# Mutating a nanobody against a MoaD/ThiS family protein

The target is a MoaD/ThiS family protein from Brevundimonas: MPKVVMLAELAAIAGWREQNYDVDTLVDLRAQLAKDNPALGERLSASRVRVIVNDVLVHGDQGLNLEDEVAFITPVSGG

The starting nanobody, numbered sequentially along its chain, is: QVQLVESGGGVVQTGDSLMLSCTVSGHDISTSDMGWFRQTPRKQREFVAAINSGGDRKIYGNSVKGRFTVSRDNAKNMVYLRMNSLKPEDTAVYFCAVATEGGLINVGAGDFDYWGQGTQVTVSS

Co-folded model of the target and the binder:
Amino acid sequence: MPKVVMLAELAAIAGWREQNYDVDTLVDLRAQLAKDNPALGERLSASRVRVIVNDVLVHGDQGLNLEDEVAFITPVSGG
Amino acid sequence: QVQLVESGGGVVQTGDSLMLSCTVSGHDISTSDMGWFRQTPRKQREFVAAINSGGDRKIYGNSVKGRFTVSRDNAKNMVYLRMNSLKPEDTAVYFCAVATEGGLINVGAGDFDYWGQGTQVTVSS
Repeated sequence: MPKVVMLAELAAIAGWREQNYDVDTLVDLRAQLAKDNPALGERLSASRVRVIVNDVLVHGDQGLNLEDEVAFITPVSGG
Repeated sequence: QVQLVESGGGVVQTGDSLMLSCTVSGHDISTSDMGWFRQTPRKQREFVAAINSGGDRKIYGNSVKGRFTVSRDNAKNMVYLRMNSLKPEDTAVYFCAVATEGGLINVGAGDFDYWGQGTQVTVSS
């Protein structure tokens, strides 16, 4: 199962930092996260949230493998 | 005044390696995220690589993962991009960028505050 990592404020909204999900694609992952926690799902749909799969910036849907790490990050505001 | 100057570009052949350097003046990069972007004549700026202030997170664009490596030397106020197994598709102007406040990793072009003027990399077949 892919390991999902939530960074910074996203972890606070999710209530966890790392969790495994039994899903086959990023679209399915997003749907499951939103079903489990609607507030998280809404926050993850914001245009500034980025998805990183195995240290690669991802722009769309893709398949997920058993050993994949999926990280959701939000940009740091500059001072 | 913050300035970034890229160097190390040039004309190389398919399969070659090249190392780009970015020298930053006017700002201490030790607390900053650094990024590399590239732009082709079609004016599409593409994310290449980013490295957070601590150096422990490195993110790559899909087209360069496994071939390019980003690194930093905070003592010299420099960031590097090692490019291996170069392809004609890697031909572009490469830009270094700094997000002055880092800690988490920044990967979007709009997240970076200062940019260099770029260095041309041309990969011939």

All structures and effects here are computed rather than measured, with each outcome drawn from a comparison of predicted interfaces.

## Round 1

The nanobody receives three mutations: I to G at position 59 in CDR2, and E to T at position 101 and V to L at position 107 in CDR3. Predicted binding is reduced relative to the starting design, which remains the reference.

In the reference, I59 rests against target I52, D55 and L57, V107 lies against target R50 and L57, and E101 only grazes target residues 76 to 79. The variant cannot be placed reliably on the target. Glycine removes a hydrophobic side chain and leucine enlarges another, but the three effects cannot be separated.

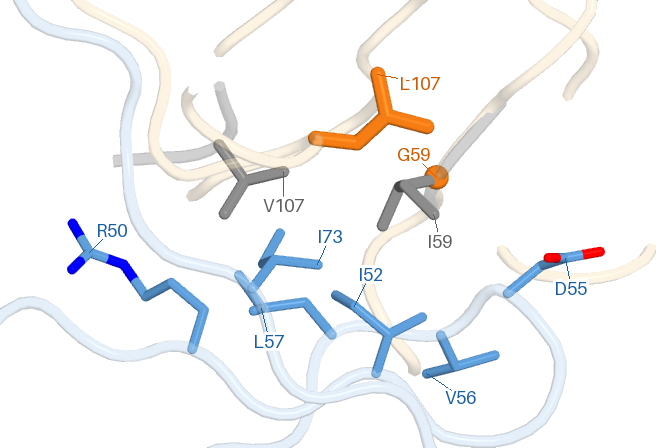
V to L at position 107 and I to G at position 59, overlaid on the reference pose near target R50, I52 and L57, with old side chains gray, new ones orange and target residues blue. These views use one predicted model apiece and draw its polar contacts as dashes; the description keeps to bonds found in a majority of the models.

## Round 2

With G to R at position 108 in CDR3, the design ranks lower and the mutation is dropped. G108 sits at the edge of contact with target R50. The arginine variant has no dependable pose, plausibly because it brings a bulky positive side chain up to another positive charge.

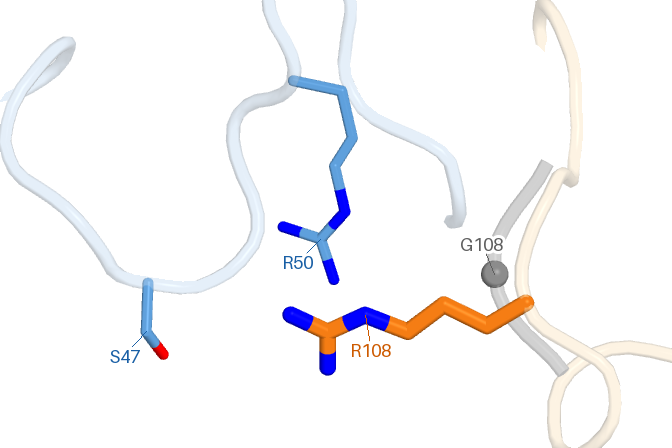
G to R at position 108, with target S47 and R50.

## Round 3

This round combines R to P at position 57 in CDR2 with I to V at position 105 and N to T at position 106 in CDR3. The variant ranks lower and is set aside.

Originally, binder R57 leans on target L7, I105 brushes target I73, and N106 hydrogen bonds to the backbone of target V76. After mutation the pose is uncertain. Proline restricts the backbone and the other replacements reshape contacting side chains, so any of them could contribute.

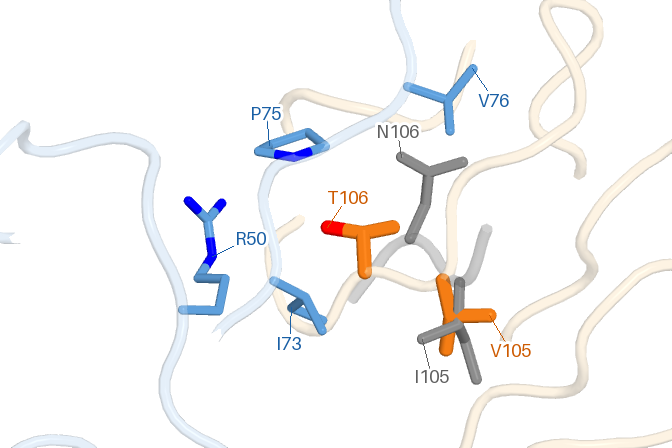
N to T at position 106 and I to V at position 105, overlaid on the reference pose near target I73, P75 and V76.

## Round 4

Mutating D to F at position 111 in CDR3 reduces predicted binding, so the aspartate stays. D111 forms a salt bridge with target R50 and lies against target P75. Phenylalanine cannot supply that charge, which may be why the variant finds no convincing pose.

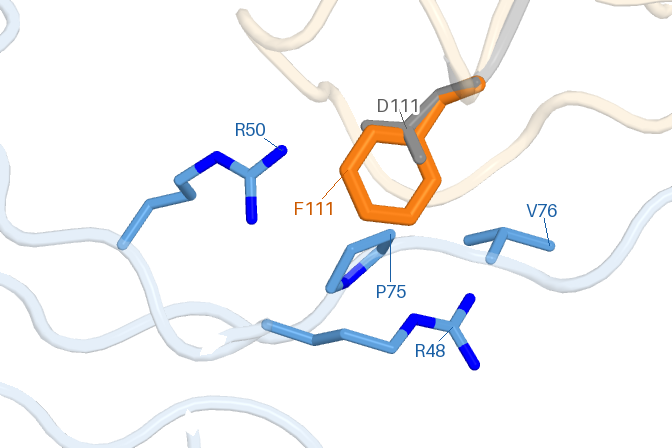
D to F at position 111, overlaid on the reference pose near target R48, R50 and P75.

## Round 5

The mutation is G to D at position 108. Predicted binding is improved, and this design becomes the reference.

Where glycine hardly reached target R50, aspartate forms a salt bridge with it, while binder D111 gives up its own bridge to that arginine. Together with round 2, this suggests that position 108 suits a negative charge facing a positive part of the target.

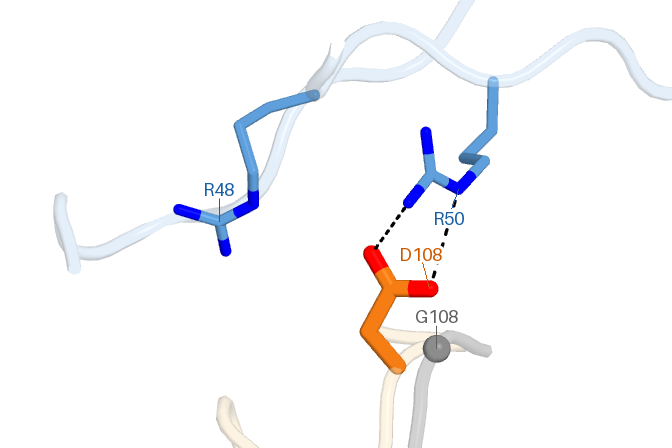
G to D at position 108, with target R48 and R50.

## Round 6

K to R at position 58 in CDR2 leaves predicted binding essentially unchanged, and the reference keeps its lysine. Both residues are long and positive, and neither makes more than glancing contact with target D55.

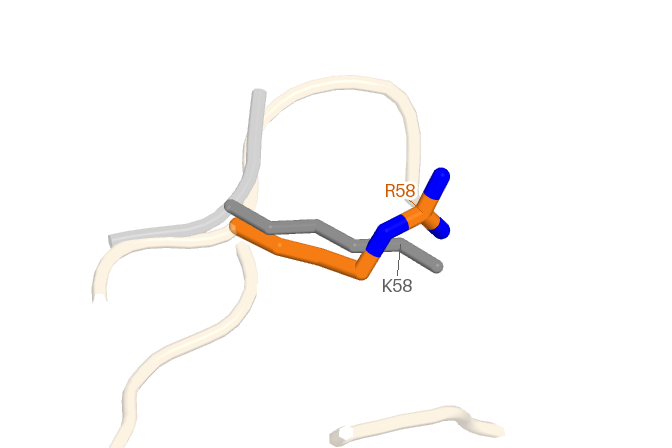
K to R at position 58, with no target residue near enough to be drawn.

## Round 7

After L to Q at position 104 in CDR3, the design ranks higher and takes over as the reference.

Leucine lies against target L7, A8 and V76, whereas glutamine keeps only A8 and V76. Binder I59 also loses contact with target L57. These losses do not explain the gain, although a polar amide may suit a partly exposed site better than leucine does.

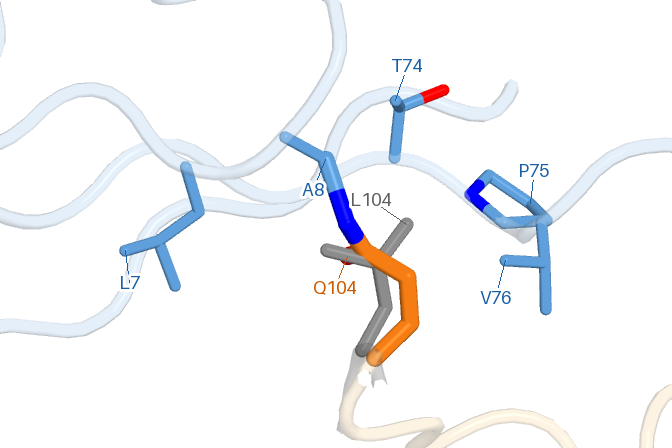
L to Q at position 104, with target L7, A8 and V76.

## Round 8

K to R at position 58 is tried on the updated reference. Again predicted binding is about the same, and the mutation is not kept. Either side chain just skirts target D55, consistent with a peripheral position.

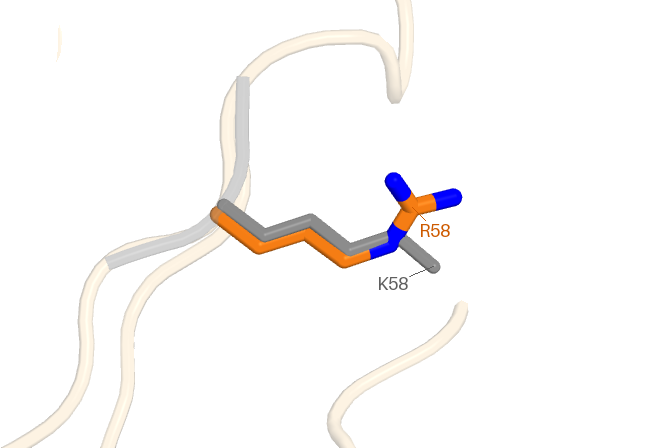
K to R at position 58, where the target lies too far away to be drawn.

## Round 9

Next comes Q to R at position 104, which ranks lower. Glutamine is retained.

Arginine keeps the contact with target V76 but loses target A8, and binder D111 comes away from target P75. In CDR2, R57 gains a salt bridge with target D55 and I59 settles against the same residue, evidently without compensating. Since both leucine and glutamine contact A8, arginine may simply fit this spot less well.

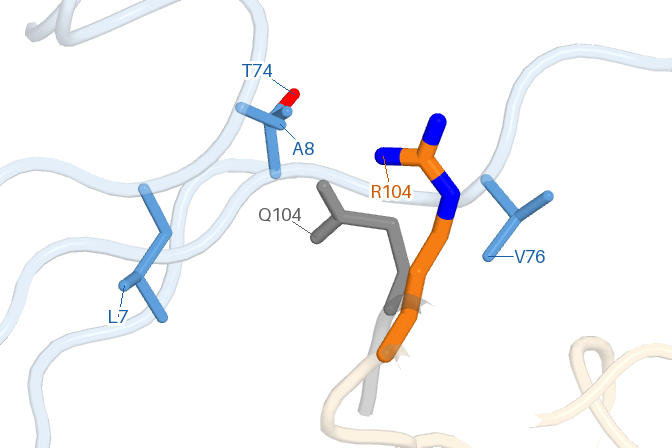
Q to R at position 104, with target L7, A8 and V76.

## Round 10

Predicted binding is reduced by D to S at position 111, and the reference stands.

In this reference, D111 pairs with target R48 and rests on target P75. Serine is neutral and only skims target P75, V76 and S77. A salt bridge appears between binder R57 and target D55, but it seems not to make up for the one lost.

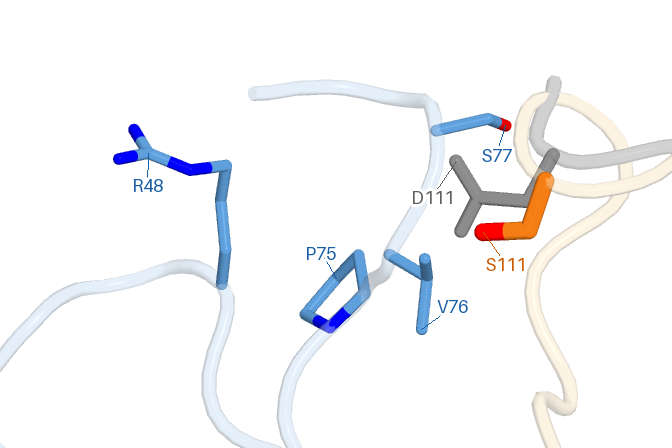
D to S at position 111, with target R48, P75, V76 and S77.

## Round 11

A design with V to G at position 107 ranks far lower and is discarded.

V107 nestles among target R50, L57 and I73, and with glycine no reliable pose emerges. Removing the side chain probably leaves a hydrophobic gap and loosens CDR3. This single mutation points to valine as an anchor of the interface.

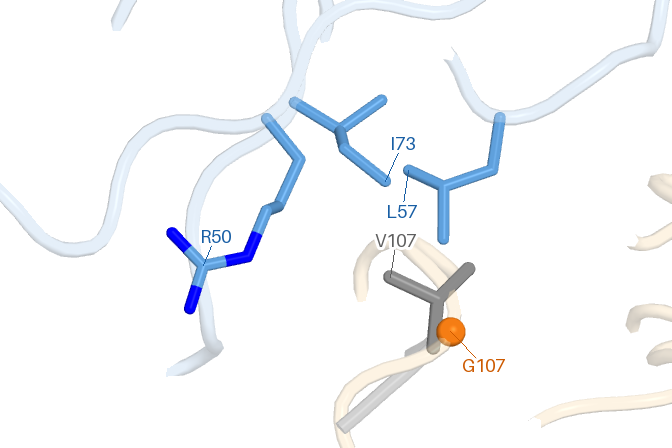
V to G at position 107, overlaid on the reference pose near target R50, L57 and I73.

## Round 12

Position 111 changes from D to Y, and predicted binding is reduced. The aspartate is kept.

Tyrosine lies against target V76, in place of the aspartate's salt bridge with target R48 and contact with P75. Binder N106 and D108 gain hydrogen bonds to the backbone of target T74 and V76, respectively, while framework F47 leaves target L57. Phenylalanine, serine and tyrosine all rank below aspartate here, so the missing charge is the likeliest common cause.

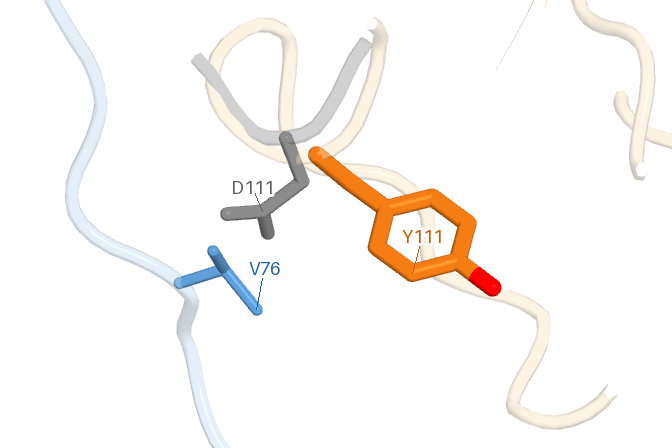
D to Y at position 111, with the reference binder overlaid on the new pose near target V76.

## Round 13

I to L at position 59 greatly reduces predicted binding and is not carried forward.

Isoleucine contacts target I52. Leucine contacts both I52 and D55, and binder R57 gains a salt bridge with target D55, so the contacts do not account for the drop. The two side chains are the same size but branch at different carbons, which suggests that shape matters here.

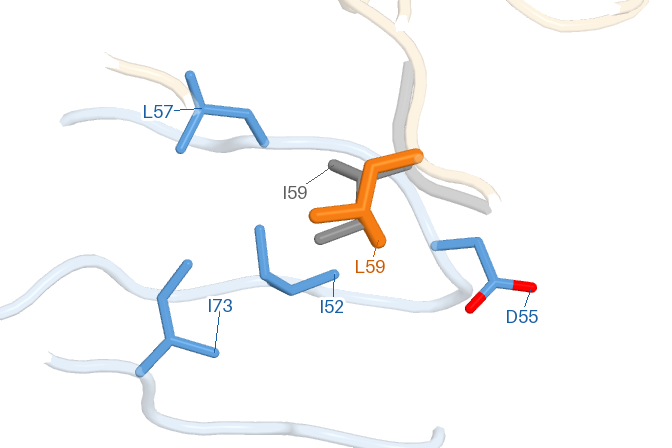
I to L at position 59, with target I52, D55, L57 and I73.

## Round 14

With D to N at position 108, the variant ranks much lower, leaving the reference in place.

D108 bridges both target R48 and R50 in this reference. Asparagine still touches R50 and hydrogen bonds to it, but can form neither salt bridge. Binder I59 also gains contact with target D55. Because the mutation removes a charge while nearly preserving shape, it is good evidence that the charge is what counts.

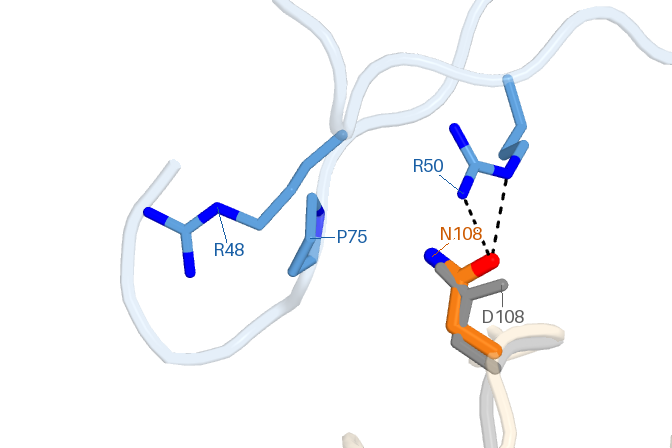
D to N at position 108, with target R48, R50 and P75.

## Round 15

Three mutations enter together: K to R at position 58, N to V at position 106 and G to E at position 110. Predicted binding is improved, and all three pass into the new reference.

R58 stays at the fringe of target D55. In CDR3, V106 rests on target P75, where N106 only brushed P75 and V76. G110 had no consistent contact, whereas E110 lies along target R48 and forms a salt bridge with it. The mutation at position 58 made little difference alone, so the gain probably comes from CDR3, though its two mutations cannot be credited separately.

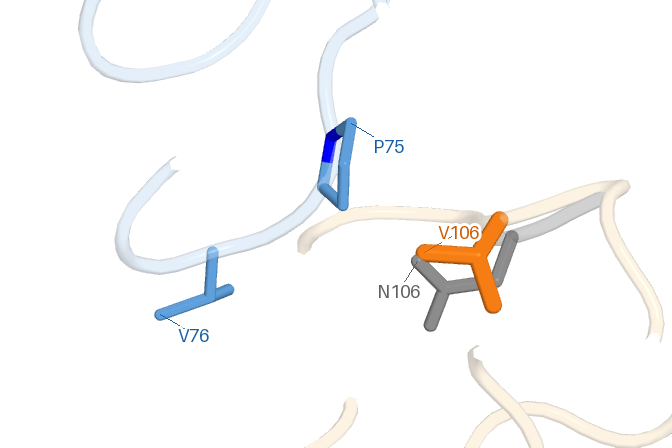
N to V at position 106, with target P75 and V76.

## Round 16

G to Q at position 102 in CDR3 ranks higher, and the design is adopted as the reference.

Glycine makes no lasting contact. Glutamine lies against target P75 and V76 and hydrogen bonds to the V76 backbone, while binder Q104 lets go of V76. Glutamine probably suits this target loop because it offers both a hydrocarbon stem for the nonpolar side chains and an amide for the backbone.

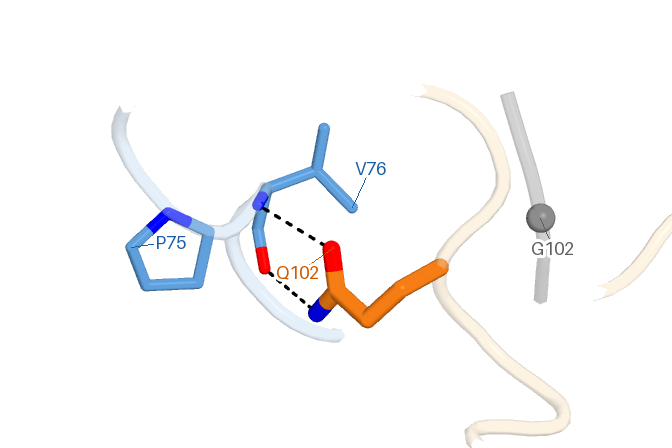
G to Q at position 102, with target P75 and V76.

## Round 17

When E to I at position 101 is introduced, predicted binding is sharply reduced. Glutamate stays.

The position itself has little contact: E101 grazes target V76 and G78, and I101 grazes V76 and S77. Its neighbor Q102, however, loses its hydrogen bond and its contacts with target P75 and V76, while binder I59 gains contact with target D55. The effect therefore seems indirect, perhaps through a change in the shape of CDR3.

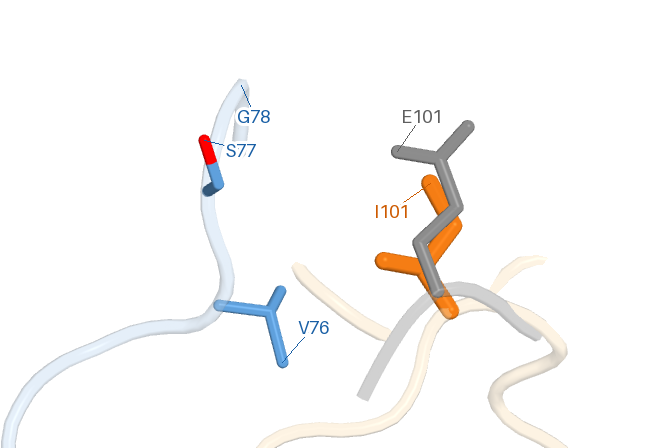
E to I at position 101, with target V76, S77 and G78.

## Round 18

The mutations are I to V at position 59, D to S at position 108 and D to E at position 111. Together they rank far lower, and none is kept.

V59 preserves the contacts with target I52 and L57. S108 trades salt bridges with target R48 and R50 for a hydrogen bond to R50. E111 stays on target P75 and hydrogen bonds to the V76 backbone, but no longer pairs with R48. Binder E110 picks up a bridge to R50, while Q102 and V106 leave P75 and Q102 loses its hydrogen bond. Losing the charge at position 108 is a likely contributor, given round 14, but it is not isolated here.

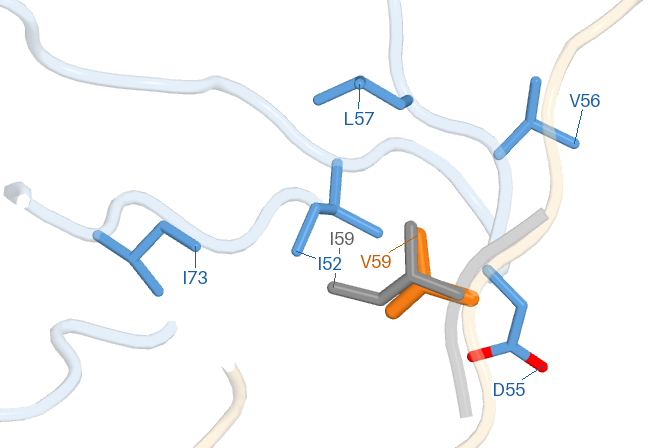
I to V at position 59, with target I52, D55 and L57.

## Round 19

I to K at position 59 strongly reduces predicted binding, so the reference is retained. Isoleucine sits against target I52 and L57, and the lysine variant cannot be placed with confidence. A long, charged side chain probably fits this hydrophobic patch poorly, even with target D55 nearby.

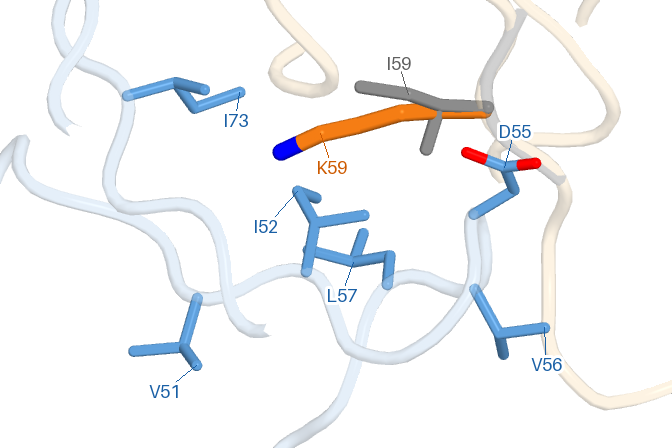
I to K at position 59, overlaid on the reference pose near target I52, D55 and L57.

## The resulting design

The best design is the reference from round 16: QVQLVESGGGVVQTGDSLMLSCTVSGHDISTSDMGWFRQTPRKQREFVAAINSGGDRRIYGNSVKGRFTVSRDNAKNMVYLRMNSLKPEDTAVYFCAVATEQGQIVVDAEDFDYWGQGTQVTVSS

It ranks far higher than the start and has a confidently predicted interface. It differs by R58, Q102, Q104, V106, D108 and E110.

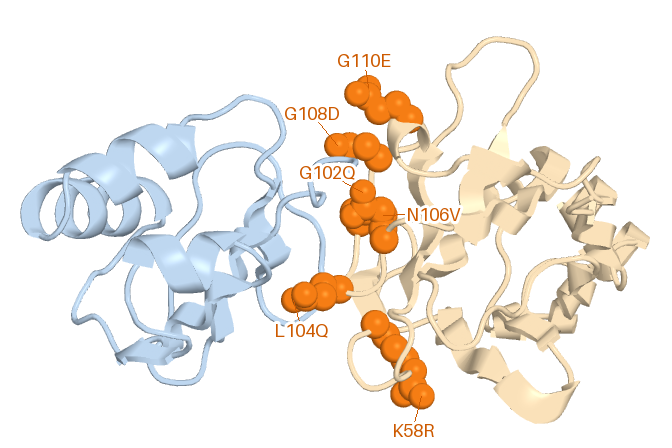
The whole final complex, with the target pale blue, the binder pale orange and side chains that differ from the start as orange spheres.

## What this target wants from a binder

The predictions favor negative charge opposite target R48 and R50. Binder D108 pairs with both, and D111 and E110 also pair with R48. Neutral or positive residues at position 108 and neutral ones at 111 are best avoided.

They also favor closely fitted hydrophobic side chains: I59 against target I52 and L57, and V107 against target R50, L57 and I73. Leucine or lysine at position 59 and glycine at 107 each carry a large predicted cost. The framework adjoins this patch, with F47 on target L57, N62 and K65 on target V56, and Y60 making backbone hydrogen bonds to target D55 and L57.

At the target's loops, the predictions favor glutamine. In the final design, Q102 hydrogen bonds to the backbone of target V76 and Q104 to that of target A8, while V106 joins Q102 on target P75. Arginine at position 104 is disfavored, and position 58 accepts either lysine or arginine. E101 is worth keeping despite its slight contact, since isoleucine there is predicted to pull Q102 off the target.